Student: The target is a bacterial sugar ABC transporter ATP-binding protein.

Target sequence: MIILENVSLDYPILDIGSHSLQVALTQKVKGLIGGKIGYSSNKACVKAIDEISLEIKDGQRIGIIGHNGSGKTSLLRLMSGIYSPTQGNIFIKGKIQSLTDFSLGMDPDVSGIKNIIFRLVFMGYTYTKAKQAIEEIVNFSELTEFIHLPMRTYSTGMFLRLAFAISTHLPPDILILDEVIGAGDESFKQKALARLDYLFTKSRIVILSSHDLGAVQKYCSHVILLNKGKIIAKGSPEEVIEAYLKQSSFAKTSIQ

Starting minibinder: DDDLDDDSDEFDDNDPDAREKFVARIAVKALRRRPEQTFNVLRHVRRTGGSDEHERILARLGRYLRRHDPALYRLFREALAAQ

Computed backbone of the complex, before any changes:
Amino acid sequence: MIILENVSLDYPILDIGSHSLQVALTQKVKGLIGGKIGYSSNKACVKAIDEISLEIKDGQRIGIIGHNGSGKTSLLRLMSGIYSPTQGNIFIKGKIQSLTDFSLGMDPDVSGIKNIIFRLVFMGYTYTKAKQAIEEIVNFSELTEFIHLPMRTYSTGMFLRLAFAISTHLPPDILILDEVIGAGDESFKQKALARLDYLFTKSRIVILSSHDLGAVQKYCSHVILLNKGKIIAKGSPEEVIEAYLKQSSFAKTSIQ
Amino acid sequence: DDDLDDDSDEFDDNDPDAREKFVARIAVKALRRRPEQTFNVLRHVRRTGGSDEHERILARLGRYLRRHDPALYRLFREALAAQ
Repeated sequence: MIILENVSLDYPILDIGSHSLQVALTQKVKGLIGGKIGYSSNKACVKAIDEISLEIKDGQRIGIIGHNGSGKTSLLRLMSGIYSPTQGNIFIKGKIQSLTDFSLGMDPDVSGIKNIIFRLVFMGYTYTKAKQAIEEIVNFSELTEFIHLPMRTYSTGMFLRLAFAISTHLPPDILILDEVIGAGDESFKQKALARLDYLFTKSRIVILSSHDLGAVQKYCSHVILLNKGKIIAKGSPEEVIEAYLKQSSFAKTSIQ
Repeated sequence: DDDLDDDSDEFDDNDPDAREKFVARIAVKALRRRPEQTFNVLRHVRRTGGSDEHERILARLGRYLRRHDPALYRLFREALAAQ
């Protein structure tokens, strides 16, 4: 179960003591991220998430859609427990596996096999359970020949394969996925999709942020549309995706 | 624990103390890079029923920080006391 009560997440804008510089930074940030500019504690800030209330119950499969800069990643980090809200309350019950911040709990100077142990123990496994998971994780990631090398030597694709294998080794209570995970390696993508199908049936809650609207339609029970840190629509995949596409189609029609 | 300063990637896999030192060493590196995010994860794992090993790793981490990074130790203590 996940409950958000009037949740906001603010990033402070640097206050350098020059009003001209502060105004220029505020305008640049507003133009780049599309978020609202708000003031908290007498300082300019960017509201990445702006008063979101949401309840996610067991059995739900939530798709999060919206333009880049709408707050999707910030919302995933809040629901994963990685970020604390600036305002409001979050209640999370259950073990979380999140693919939003792979490097947290991993060390590039340490071998892949040691990082498997560290990441799992860091996330609450016993050492015995973490050790028992090594063989399956290595086989799934297809990194047997490299697993004893420091992770700083891994390509981006190798890193993502290992991180995915660790994070999806067992079904969590709450699974949080960012679309970036499957991109780039076609041969591994099919294996990853099969693993995700399994996890979707076994996890109590799944939260998926994806630009692949077909996957959102197929796998999600509910969809939310973010814009400027706010939920502007929620409901069935059909209703919310249709609303999103109409908004995007209108924007594309006006570009020529 | 002075042993957390050892940069070796090798340890006796059958020694529980060596295993816990290894995890604590990596956790110190994570805390130094992203302290707030790391504290939030450690606190969440503790709330959701972390193992006795996880509690021992937190204790070792606290002792190390108290000796070697008192400013980060104060944040660590505050983060774990927060609910």

All the structures and outcomes we discuss are computed predictions, unverified by measurement.

What are the binder changes R19Y and E53A likely to do to binding?

Tutor: Likely diminish it greatly. In the starting design, R19 lies against the target's Y127, while E53 touches T126 and hydrogen-bonds to the Y127 backbone. Alanine cannot make a side-chain hydrogen bond, but the mutant has no reliable pose, so either change could be responsible.

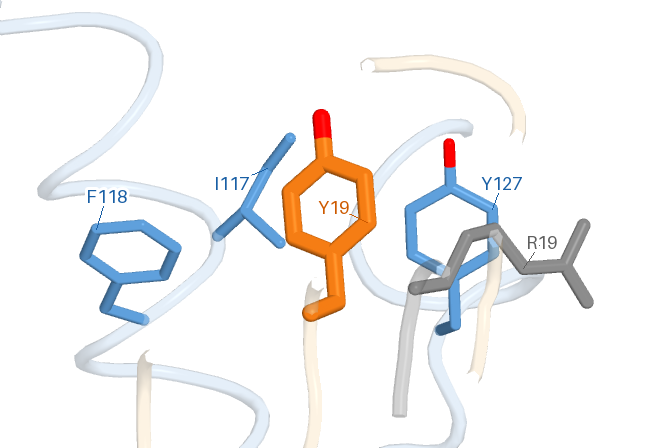
R19Y near target I117, F118 and Y127, with the old side chain gray, the new orange and target residues blue. Only one of the repeated predictions is pictured each time, with dashes for its possible hydrogen bonds; the text goes by what most predictions agree on, which may be fewer bonds.

Student: Is V23W with H54M an improvement or a regression against the incumbent, our best design so far?

Tutor: A large predicted regression, with no dependable binding arrangement. V23 nestles against target F118 and V121, where tryptophan may be too bulky. The binder's H54 only grazes the target, though its replacement could matter too.

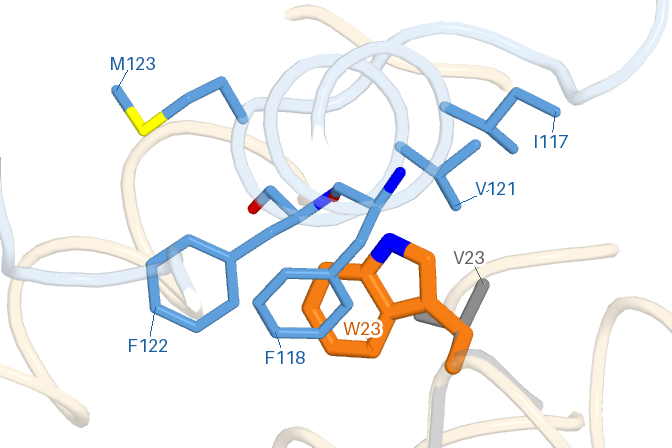
V23W laid onto the earlier pose, near target F118, V121 and F122.

Student: With F22W, Q37R and T48L, would the binder hold on more firmly?

Tutor: No, far less firmly, by prediction. F22 contacts target V110 and K114, Q37 contacts I82, Y83 and L104, and T48 skims G94. Larger side chains might crowd these sites, but there is no trustworthy pose to check.

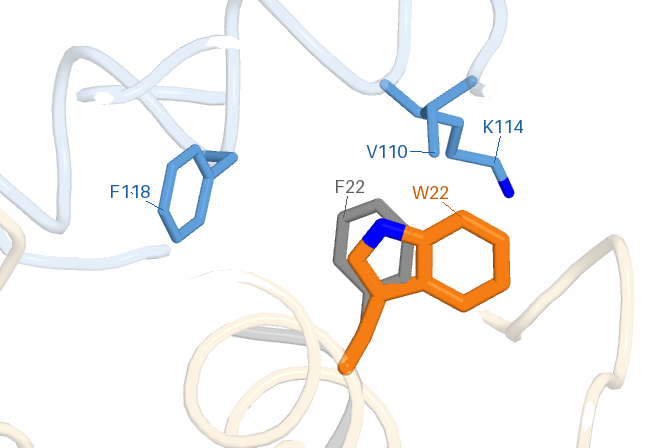
F22W laid onto the earlier pose, near target V110, K114 and F118.

Student: Do F22V and L42R reduce affinity?

Tutor: Yes, predicted affinity falls sharply, and the binder's placement becomes uncertain. Valine offers less surface to target V110 and K114, while arginine puts a charge where L42 meets the target's hydrophobic F122. Either could hurt.

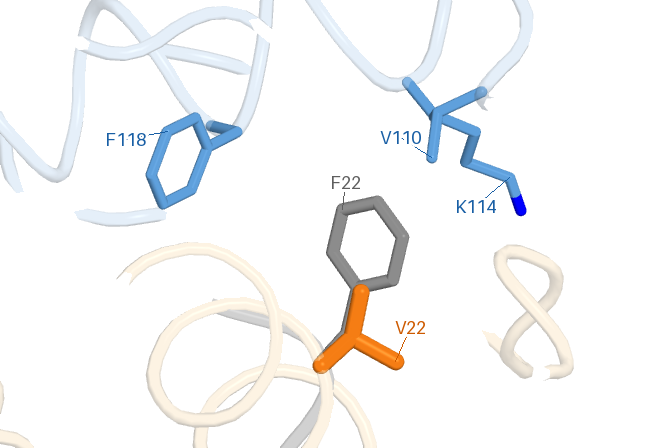
F22V laid onto the earlier pose, near target V110, K114 and F118.

Student: What are D13M, R33D and T38M likely to do?

Tutor: Likely weaken binding severely, leaving no convincing pose. Methionine cannot reproduce D13's hydrogen bond to target Y127 or its salt bridge to K131. However, T38 rests on target F122 and R33 brushes M106 and P108, so the cause remains open.

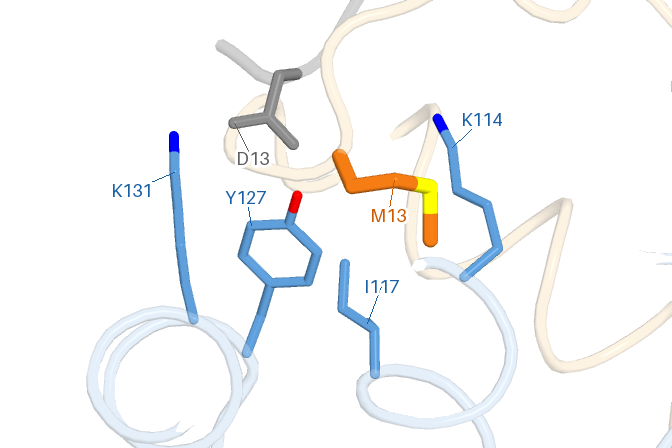
D13M laid onto the earlier pose, near target Y127 and K131.

Student: Is Q37E with A82R an improvement or a regression?

Tutor: A predicted improvement, making this mutant the incumbent. E37 keeps contact with target I82 and L104 but sits near the like-charged D101. R82 just reaches target S84, where alanine has no stable contact. These contacts don't explain the gain.

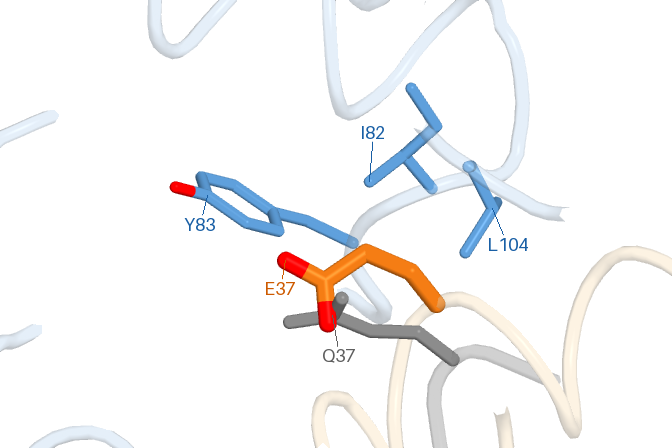
Q37E beside target I82, Y83 and L104.

Student: Would adding R33E and E78R tighten the hold?

Tutor: No, the modelled hold loosens. Binder position 33 loses its light touch on target M106 and P108, position 78 stays out of contact, and D13 stops resting against target K131. Glutamate near the target's acidic D107 might be unfavorable.

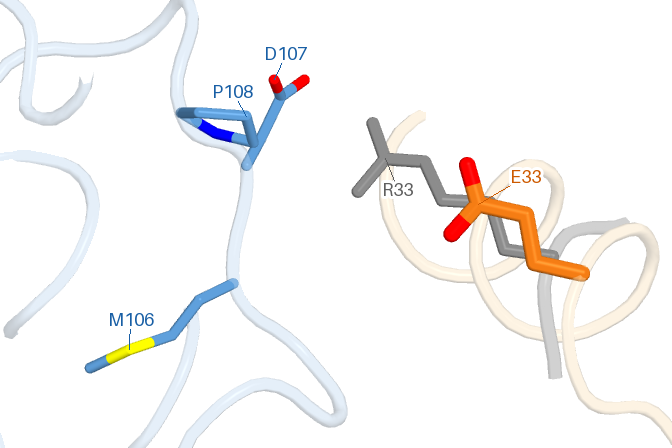
R33E near target M106, D107 and P108.

Student: Do I26K and P35D reduce affinity?

Tutor: Yes, computed affinity drops steeply, and no reliable pose emerges. I26 lies against target D107 and F118, so lysine might disturb hydrophobic packing. P35 has no lasting target contact, but replacing it could alter the start of the binder's second helix.

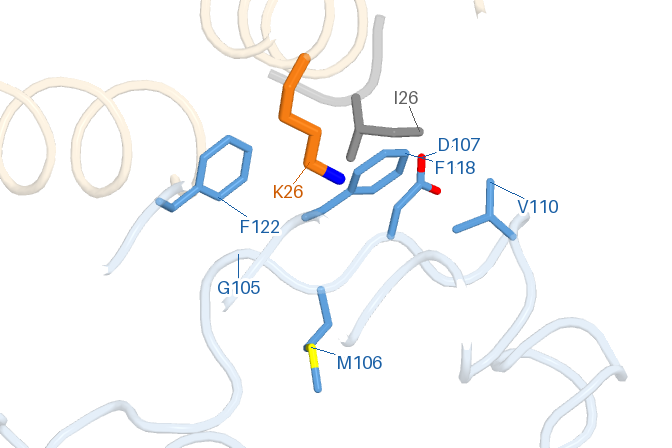
I26K near target D107, V110 and F118.

Student: What should R19L and A27L do to binding?

Tutor: Likely enhance it, and both carry forward. On the first helix, L19 touches target K131 as well as Y127, while L27 extends from F118 to F122. The binder's D13 trades its salt bridge and Y127 hydrogen bond for a backbone hydrogen bond to K131. Fuller hydrophobic packing plausibly helps, though neither change is isolated.

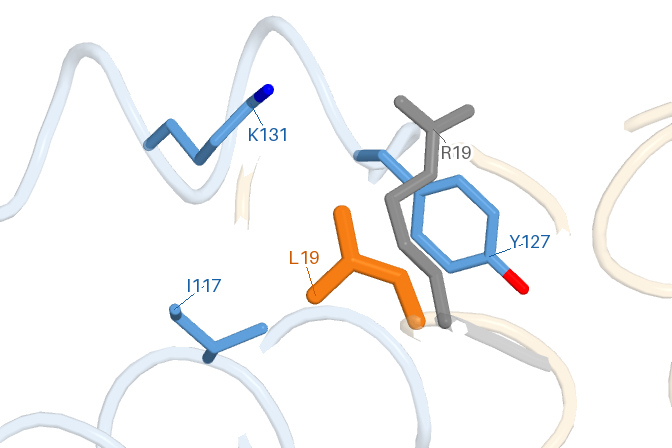
R19L beside target I117, Y127 and K131.

Student: Are F22N, K29R and E37R together a step forward or back?

Tutor: A long step back in predicted binding, without a credible pose. Asparagine removes the ring contacting target V110, K114 and F118. The arginines might disrupt K29's salt bridges to target D107 and D109, or E37's fit against I82 and L104.

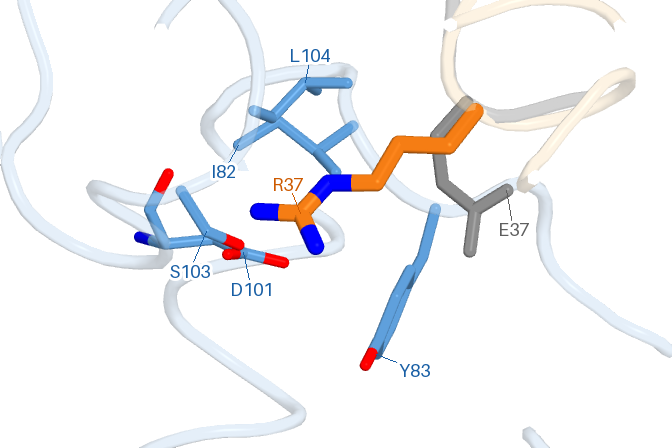
E37R laid onto the earlier pose, near target I82, D101 and L104.

Student: Would L19R with E36P give a firmer grip?

Tutor: No, a weaker grip is expected. R19 keeps target Y127 but loses K131, and the binder's F22 loses target F118, although D13 regains its salt bridge. Position 36 has no stable target contact either way, yet proline could distort the second helix.

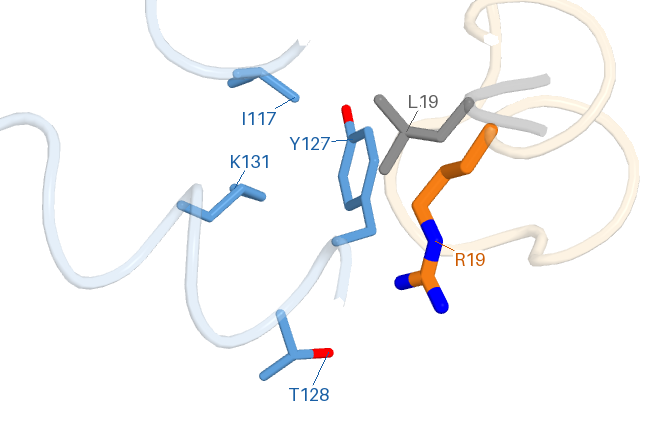
L19R beside target Y127, T128 and K131.

Student: Do N14L, F22S and I26Y lower affinity?

Tutor: Yes, predicted affinity decreases. S22 retains target F118 but loses V110 and K114. Y26 gives up target D107 and V110, reaching F122 and hydrogen-bonding to the G105 backbone instead. Position 14 still only grazes target K131. The lost packing may outweigh the new contacts.

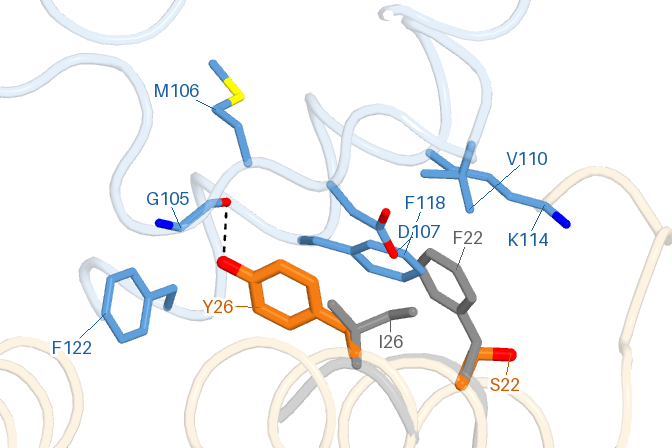
I26Y and F22S near target G105, V110, K114, F118 and F122.

Student: What is the likely effect of E10Q, F22D and H44Y?

Tutor: Much weaker predicted binding, with a shifted pose. D22 loses target V110 and K114 and puts a charge against F118, probably a poor match. Y44 gives up target I92 and the hydrogen bond to G94's backbone, bonding to I96's instead. Binder position 10 stays out of contact.

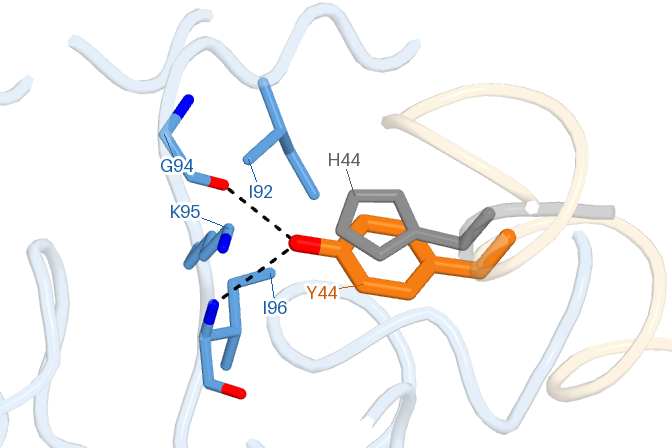
H44Y beside target I92, G94 and I96.

Student: Is V41Q with V45M an improvement or a regression?

Tutor: A large predicted regression. In the incumbent, these second-helix valines cover target F122, M123 and G124. In the mutant, both replacements touch F122, Q41 reaches L104, and the binder shifts, breaking R34's salt bridge to target D101. This patch may prefer compact, nonpolar side chains.

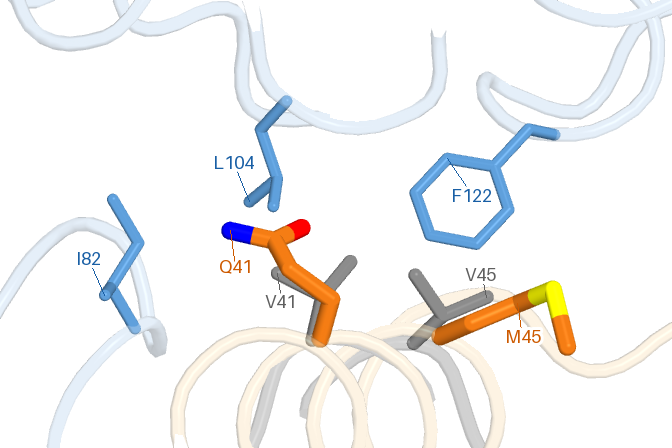
V41Q and V45M near target I82, L104 and F122, with the old binder laid onto the new pose.

Student: With L19R, F22W and I26K, would the binder hold on more firmly?

Tutor: Yes, it is predicted to, and this becomes the incumbent. W22 spans target K114, F118 and Y127. K26 forms a salt bridge with target D107 while still lying against F118, which suits lysine's charged tip and hydrocarbon stem. R19 contacts target Y127, despite the like-charged K131 nearby. Each change also appears in an earlier losing mutant, so the accompanying residues seem to matter, and none earns sole credit.

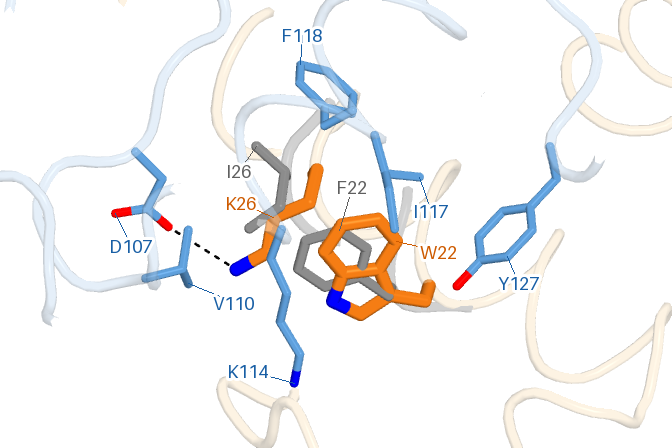
F22W and I26K near target D107, K114, F118 and Y127.

Student: Do D9R, E37F and H44F reduce affinity?

Tutor: Yes, modelled affinity falls greatly, and the binder moves. R9 loses a backbone hydrogen bond to target K114, and F37 leaves I82, Y83 and L104. F44 abandons target I92 and I96 for the region around L104 and F122. Phenylalanine cannot make histidine's hydrogen bond to G94, which may contribute.

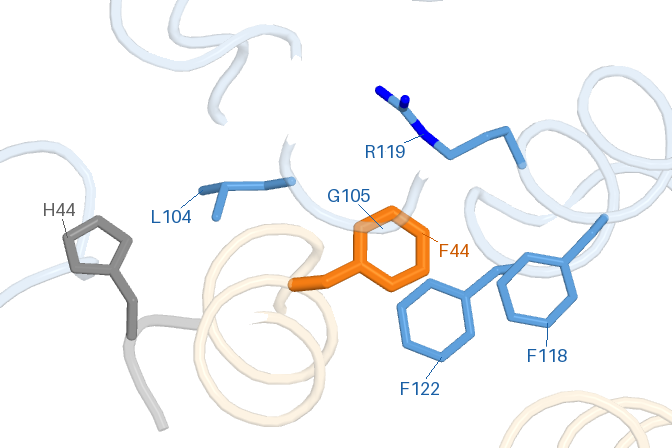
H44F near target L104, G105, R119 and F122, with the old binder laid onto the new pose.

Student: Which design is best overall?

Tutor: The incumbent, which is predicted to bind far better than the start. It carries F22W, I26K, A27L, Q37E and A82R, with position 19 back to arginine.

Final sequence: DDDLDDDSDEFDDNDPDAREKWVARKLVKALRRRPEETFNVLRHVRRTGGSDEHERILARLGRYLRRHDPALYRLFREALARQ

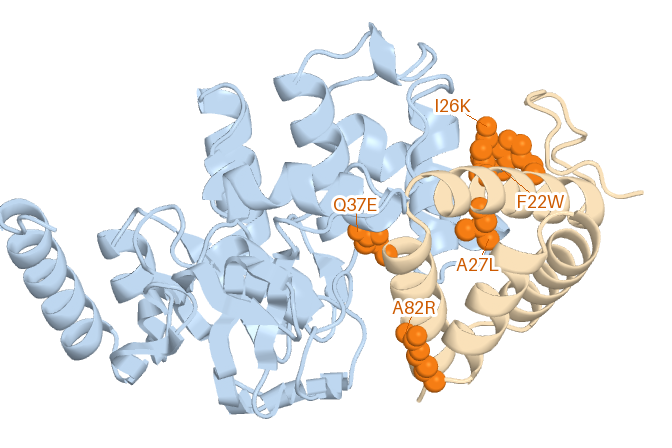
The final complex, with the target pale blue, the binder pale orange and side chains differing from the start as orange spheres.

Student: What does this target want from a binder?

Tutor: The predictions favor hydrophobic coverage of target F118, F122 and Y127. On the binder, that means a large aromatic at 22, leucine at 27 and 42, and compact side chains at 23, 38, 41 and 45.

Around that core, they favor polar partners: K26 and K29 for target D107, R34 for D101, D13 for K131, and H44 and E53 for the backbones of G94 and Y127.

They disfavor mutants with small or polar residues at 22, extra bulk at the compact positions, arginine at 37 or 42, or phenylalanine or tyrosine at 44. Since the changes come in groups, each individual preference remains an inference.